# Variants of an antibody Fv against ClpB

The starting design is an antibody Fv modelled against a largely helical surface of ClpB, the ATP-dependent Clp protease ATP-binding subunit from Bacillota. The target sequence may be a single domain of that protein. Nothing here is measured in an assay; all structures and effects on binding are computed predictions.

Target: MKLFRIQSKEEKRLDEIIGRLQMNLSNNYKDSAQANLAELRETYDEMCSQGKLKEKPKTEYGLKLAVYAEKLKGYSHKDQKPYWH

Starting design: VH: EVQLVQSGAEVKKPGASVKVSCKASGYSFIIYKMHWVRQAPGQGLEWIGGIWPASDSTKYRQKFQGRVTMTADTSTSTVYMELSSLRSEDTAVYYCARQNSVSGIGGGIFRIDVWGQGTLVTVSS VL: DVQVTQSPSSLSASVGDRVTITCRSSQSLQVGNGQNRLSWYLHKPGKAPQLLIYEASNRESGVPDRFSGSGSGTDFTLTISSLQPEDFATYYCMQIRFTPKTFGQGTKVEIK

Predicted complex (target, then binder):
Amino acid sequence: MKLFRIQSKEEKRLDEIIGRLQMNLSNNYKDSAQANLAELRETYDEMCSQGKLKEKPKTEYGLKLAVYAEKLKGYSHKDQKPYWH
Amino acid sequence: EVQLVQSGAEVKKPGASVKVSCKASGYSFIIYKMHWVRQAPGQGLEWIGGIWPASDSTKYRQKFQGRVTMTADTSTSTVYMELSSLRSEDTAVYYCARQNSVSGIGGGIFRIDVWGQGTLVTVSS
Amino acid sequence: DVQVTQSPSSLSASVGDRVTITCRSSQSLQVGNGQNRLSWYLHKPGKAPQLLIYEASNRESGVPDRFSGSGSGTDFTLTISSLQPEDFATYYCMQIRFTPKTFGQGTKVEIK
Repeated sequence: MKLFRIQSKEEKRLDEIIGRLQMNLSNNYKDSAQANLAELRETYDEMCSQGKLKEKPKTEYGLKLAVYAEKLKGYSHKDQKPYWH
Repeated sequence: EVQLVQSGAEVKKPGASVKVSCKASGYSFIIYKMHWVRQAPGQGLEWIGGIWPASDSTKYRQKFQGRVTMTADTSTSTVYMELSSLRSEDTAVYYCARQNSVSGIGGGIFRIDVWGQGTLVTVSS
Repeated sequence: DVQVTQSPSSLSASVGDRVTITCRSSQSLQVGNGQNRLSWYLHKPGKAPQLLIYEASNRESGVPDRFSGSGSGTDFTLTISSLQPEDFATYYCMQIRFTPKTFGQGTKVEIK
């Protein structure tokens, strides 16, 4: 990804989590990717609620969250289910 | 069944350290954030910090910064909380608690649903 | 830190009474999907806290329907429609939208 604008500290933090998520997905480490997604969601929601993301990055990262959530949806498990492969 | 089983009670002197363990079973350990919460005698519940086991990402309440370390051992599905430079006011029951997140549901639904049985740490001269 | 203030700090009630406990947050707990990062717990001495209500209004599995949660933003309420003998305990609200996570100071419900 190539950005033409100065990234905020918040955007850099979100990108760090996304980088770990992408690496775990590419290595087929789905449990670790699920953990990264949960961390990403928590961090994104907190930033949005605090008004720390401008409208454009708020939309961009919201879409990324939706894509990753859908990609991992088939592998999520209920509270009492065993781990993924 | 999901369980969190904590290590036994500890008696410590001021200035010492304590390390409490929390062993998880019945679920995929690395998916869920783990929190530590304490209750001092006659007091309410106080959040200490939390850890994401997959990434070792931690956050601590400011008053514990520099005295608390949380770690996770994925091979044994165990989270540890170490508190150093103990004072008498650190006497409390310490709980670990799992955060459950349901991924893929409109921005997530978060709840802290499973708690360990508690570990009494007593700090006295 | 986000402050979460419960009211009352204690109350005396009889079996069958309707009990209402309020929780006020110093900042909104509502996130972008409309959920409110507020939970209610029951806590008895010598026991771990028990989750009653998550996301302000959802009953945890196995919790009796006499327990209900309501509210949004900064103001939240736990209601016990008809108090039972096993409900005498201390109740806590907890916010998990902000770091650090914070609890209310607790509401002790005692037999009258």

Binder residues carry H: for the heavy chain or L: for the light chain, and target residues have no prefix. Numbering is sequential along each chain.

In CDR-H1, H:S28 hydrogen-bonds to D31, H:I30 rests against S32, and H:I31 against D31 and H77, while H:K33 forms a salt bridge with E42. In CDR-H2, H:W52 lies across A38 and E39, and H:S55 hydrogen-bonds to E39. CDR-H3 sets H:F110 against R41 and E42 and also reaches D79. The light chain meets E42, D45, E46 and S49.

Each round is compared with the parent, the best design so far. Swaps carry forward only when the variant becomes the parent.

## Round 1: H:I30->Y and L:R37->H

H:I30 rests against S32, while L:R37 in CDR-L1 has no steady partner on the target. Together the swaps are predicted to weaken binding greatly. The variant cannot be placed reliably, so contacts do not show which swap is responsible.

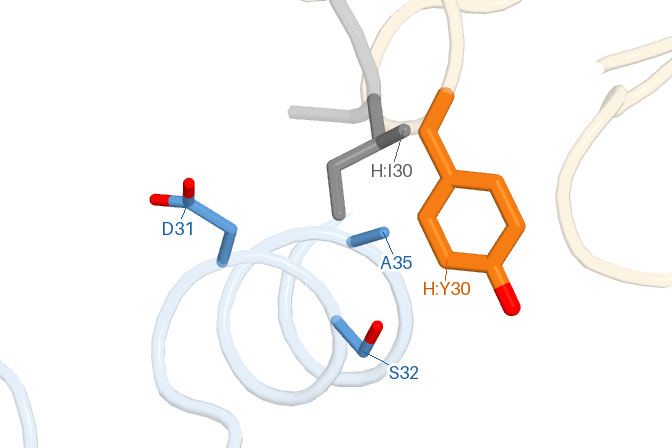
H:I30->Y beside D31, S32 and A35, with the old side chain in gray, the new one in orange and target residues in blue. These views use one predicted model apiece and draw its polar contacts as dashes; only those that persist from model to model count as bonds in the text.

## Round 2: H:S28->N

Asparagine replaces the serine that hydrogen-bonds to D31. Predicted binding is essentially unchanged. H:N28 holds no lasting contact, and H:F110 loses its packing against R41, suggesting that neither interaction is decisive in this parent.

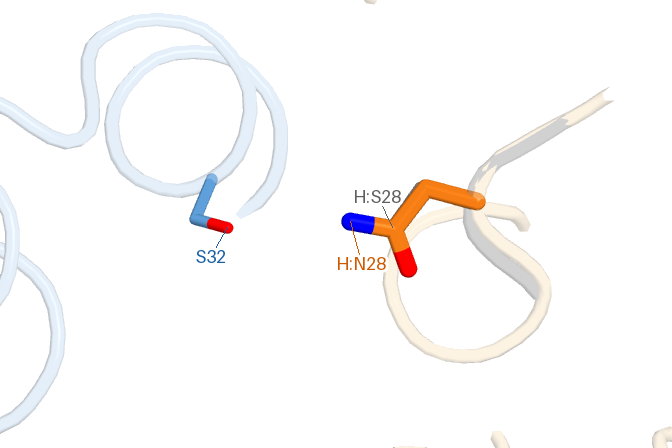
H:S28->N near S32, with the old binder laid onto the new pose.

## Round 3: H:I30->R

The isoleucine against S32 becomes a long, positively charged residue. The swap is predicted to be tolerated, without gain. H:R30 finds no steady partner, and a shift in pose takes L:V31 off D45 and brings H:K59 near the like-charged R13. The isoleucine's contact probably contributes little.

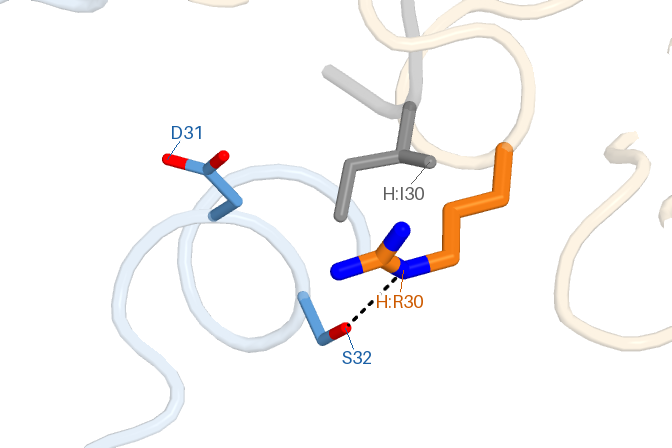
H:I30->R beside D31 and S32.

## Round 4: H:S55->K

H:S55 offers its hydroxyl to E39. With lysine there, predicted binding is sharply reduced, and no dependable pose emerges. Although lysine complements glutamate in charge, it may be too long for a site suited to a short hydrogen-bond donor, and nearby R20 could repel it.

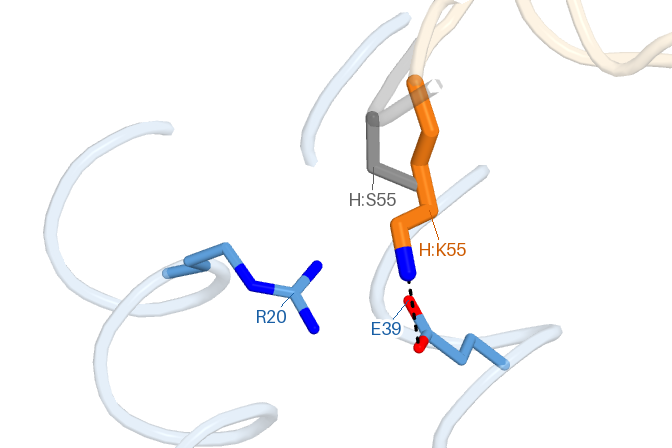
H:S55->K with R20 and E39.

## Round 5: H:W52->A

The tryptophan covering A38 and E39 is cut back to a methyl group. This is predicted to destabilize the complex severely, and the binder's placement becomes uncertain. The broad indole likely buries a patch of helix that alanine cannot cover.

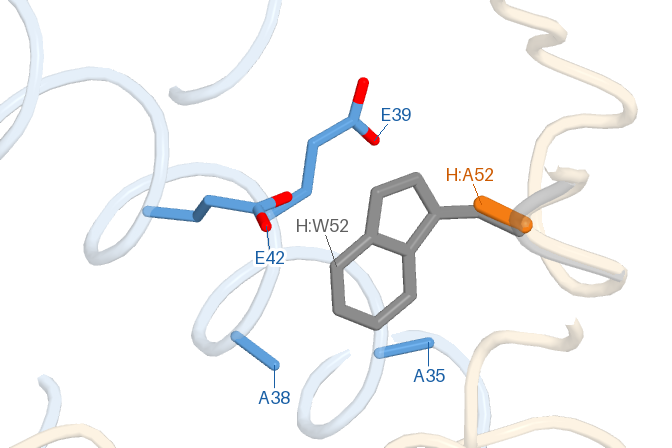
H:W52->A with A35, A38, E39 and E42, the variant laid onto the parent's pose.

## Round 6: H:G108->D

H:G108 in CDR-H3 only grazes R41. Aspartate leaves predicted binding about the same. It too only brushes R41, while the pose shifts and L:V31 leaves D45. An opposite charge nearby apparently adds little when no salt bridge forms.

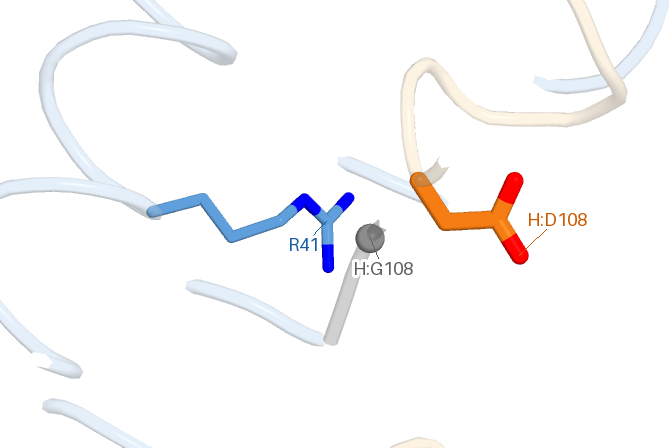
H:G108->D next to R41.

## Round 7: H:W52->G

Glycine removes the whole side chain that lies across A38 and E39. The swap is predicted to be highly damaging. As with alanine, there is no trustworthy pose, which points to loss of the ring as the likely shared cause.

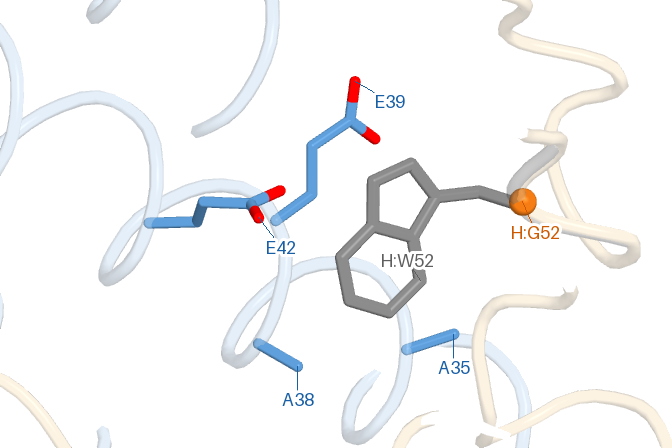
H:W52->G with A35, A38, E39 and E42, the variant laid onto the parent's pose.

## Round 8: H:Y32->L and H:S101->L

H:Y32 in CDR-H1 lightly contacts H77 and D79, and H:S101 in CDR-H3 just reaches A38. The pair is predicted to be tolerated, and the parent stays. In a shifted pose, H:L32 has no stable contact and H:L101 still only skims A38, so neither leucine seems to bury much target surface.

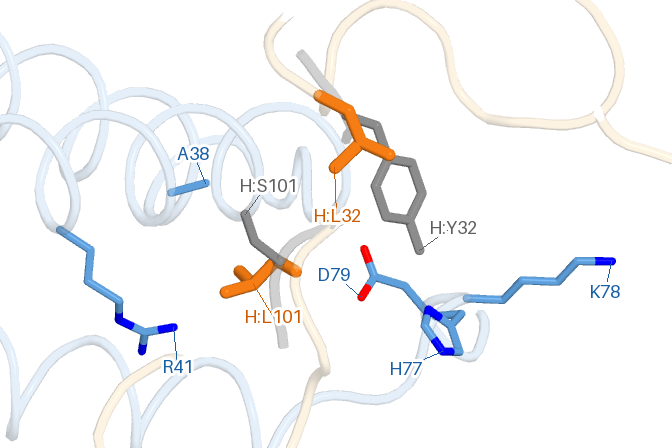
H:S101->L and H:Y32->L with A38, R41, H77, K78 and D79.

## Round 9: H:I30->Q and H:G107->K

H:I30 sits against S32, and H:G107 in CDR-H3 lies at the edge of R41. Predicted binding is effectively unchanged. H:Q30 keeps a faint contact with S32, and H:K107 engages nothing consistently. The pose moves so that H:I105 meets L37 and A38, which may offset the lost packing.

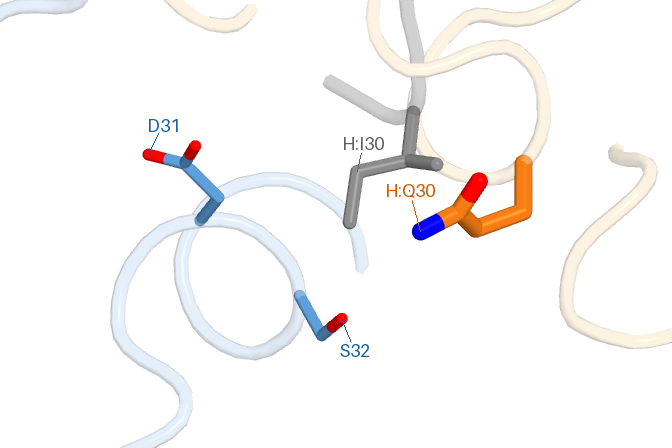
H:I30->Q beside D31 and S32.

## Round 10: H:I30->T and H:Y32->A

Two CDR-H1 side chains shrink: the isoleucine against S32 and the tyrosine that brushes H77 and D79. Predicted binding is greatly improved, and this variant becomes the parent.

H:T30 lightly touches D31, S32 and A35, and H:A32 has no steady contact. The gains appear in CDR-H2, where a shift in pose brings H:W52 against A35 and H:S55 against R20. Less bulk in CDR-H1 may let the neighbouring loop seat more closely, though neither swap can be credited alone.

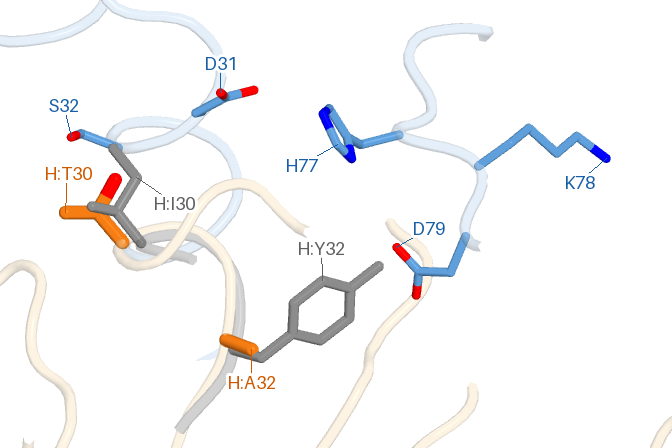
H:I30->T and H:Y32->A with D31, S32, H77, K78 and D79.

## Round 11: L:E60->R

In the new parent, L:E60 of CDR-L2 forms a salt bridge with K81. Reversing its charge is predicted to weaken binding. L:R60 has no lasting partner and the pose shifts, most likely because a positive side chain cannot replace an acid opposite lysine.

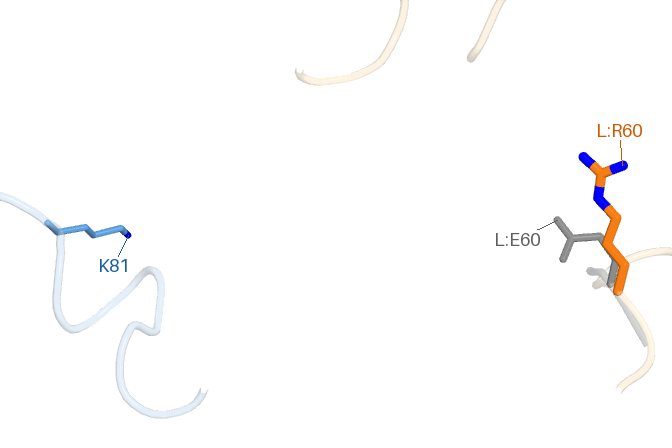
L:E60->R near K81.

## Round 12: H:I31->L and L:I96->A

H:I31 now lies against D31 and Q34, while L:I96 in CDR-L3 makes no regular target contact. The combination is predicted to destabilize the complex strongly.

H:L31 meets D31, S32 and A35, and L:A96 remains unengaged. The shifted pose loses the H:S28 hydrogen bond to D31, along with the packing of H:W52 against A35 and H:S55 against R20. Leucine's different branching may displace the heavy-chain loops, but the alanine could also remove support within the Fv.

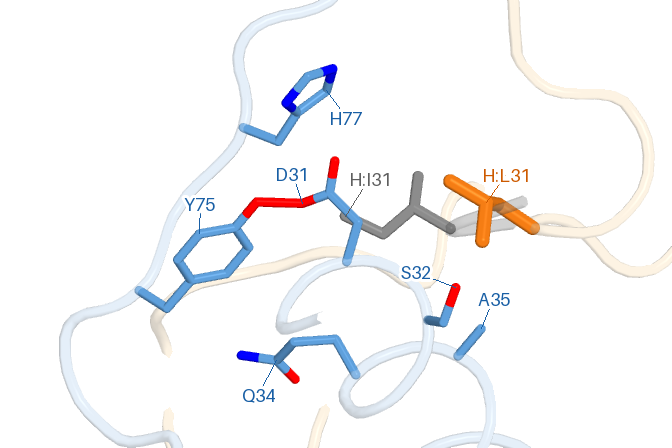
H:I31->L among D31, S32, Q34, A35, Y75 and H77.

## Round 13: L:F98->Q

L:F98 in CDR-L3 leans its ring on S49. Glutamine is predicted to be advantageous and is carried forward. L:Q98 hydrogen-bonds to S49, and H:S28 gains packing against D31. An amide probably suits this polar stretch of helix better than a phenyl ring does.

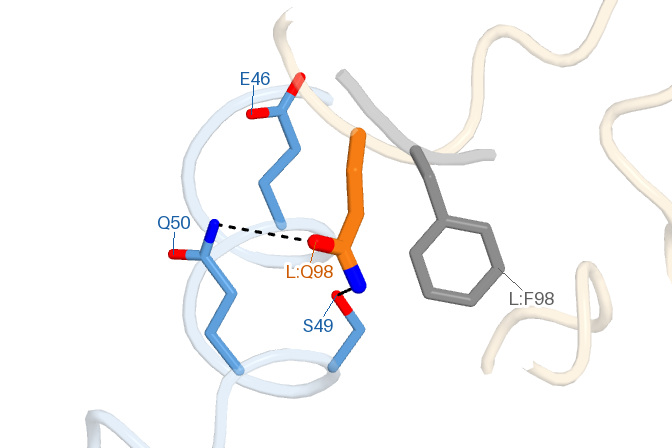
L:F98->Q with E46, S49 and Q50.

## Round 14: L:R97->Y

The adjacent L:R97 also rests against S49. With tyrosine, predicted binding is about unchanged, so arginine stays. L:Y97 keeps that contact, and L:Q98 adds packing against S49 and Q50. The position seems not to depend on a positive charge.

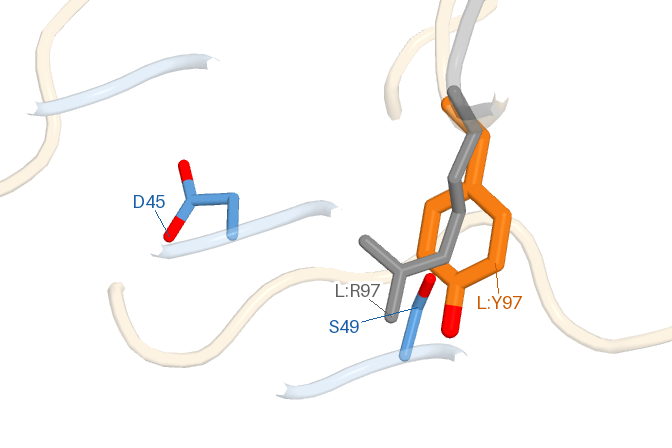
L:R97->Y with D45 and S49.

## Round 15: H:S103->V

H:S103 in CDR-H3 has no consistent contact with the target. Valine is predicted to strengthen binding, and the variant becomes the parent.

H:V103 nestles against L37, A38 and R41. As the pose adjusts, H:I105 reaches A66 and L:Q98 settles against Q50, while the L:Q98 hydrogen bond to S49 and the L:K101 salt bridge to E42 are lost. The added nonpolar burial plausibly outweighs those polar losses.

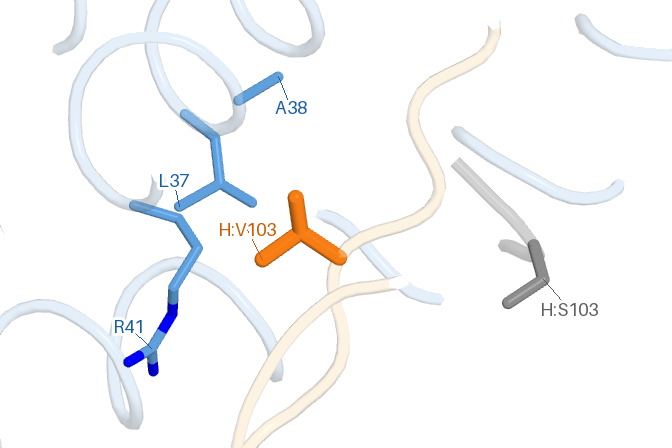
H:S103->V with L37, A38 and R41, the old binder laid onto the new pose.

## Round 16: H:S28->R

H:S28 still hydrogen-bonds to D31. Arginine is predicted to be tolerated but no better, and is not kept. H:R28 forms a salt bridge with D31 and lies against both D31 and Y83. The cost of ordering and desolvating a long side chain may cancel these gains.

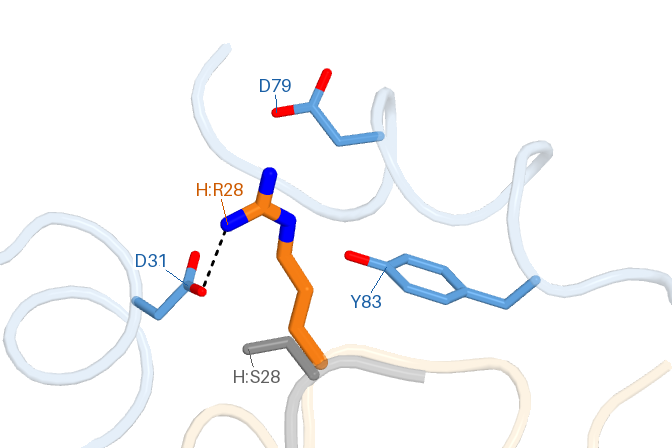
H:S28->R with D31, D79 and Y83.

## The resulting design: H:I30->T, H:Y32->A, H:S103->V and L:F98->Q

The best design overall is the round 15 variant. Its predicted binding is greatly improved over the start, and its interface is modelled with confidence.

Final design: VH: EVQLVQSGAEVKKPGASVKVSCKASGYSFTIAKMHWVRQAPGQGLEWIGGIWPASDSTKYRQKFQGRVTMTADTSTSTVYMELSSLRSEDTAVYYCARQNSVVGIGGGIFRIDVWGQGTLVTVSS VL: DVQVTQSPSSLSASVGDRVTITCRSSQSLQVGNGQNRLSWYLHKPGKAPQLLIYEASNRESGVPDRFSGSGSGTDFTLTISSLQPEDFATYYCMQIRQTPKTFGQGTKVEIK

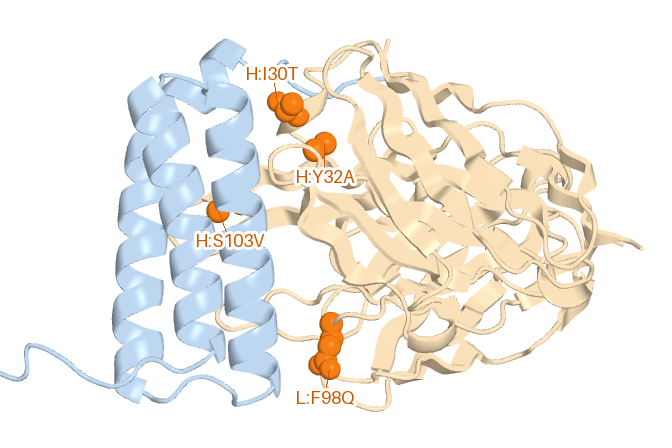
The whole final complex, with the target in pale blue, the binder in pale orange and side chains that differ from the start as orange spheres.

## What this target wants from a binder

The predictions favor nonpolar cover over the helical surface from A35 to E42. This comes from a large aromatic at H:W52, a compact hydrophobic residue at H:V103 and the ring of H:F110, with H:I105 extending the patch to A66.

Around that core, they favor polar and positive partners for the target's acids. In the final model, the short hydroxyls of H:S55 and H:S57 meet E39, H:K33 and H:Q99 meet E42, L:R37 pairs with D45, and L:T99 and L:K101 engage E46. Near S49 and Q50, glutamine is preferred to phenylalanine at L:98. In CDR-H1, the smaller H:T30 and H:A32 are favored as a pair, with H:I31 retained against D31 and Q34.

The predictions argue against stripping the ring from H:W52, placing lysine at H:55, or reversing the charge of L:E60. They also disfavor H:I30->Y with L:R37->H, and H:I31->L with L:I96->A, though only as pairs. H:28, H:108 and L:97 accept the swaps tried without predicted gain, even when one adds a salt bridge.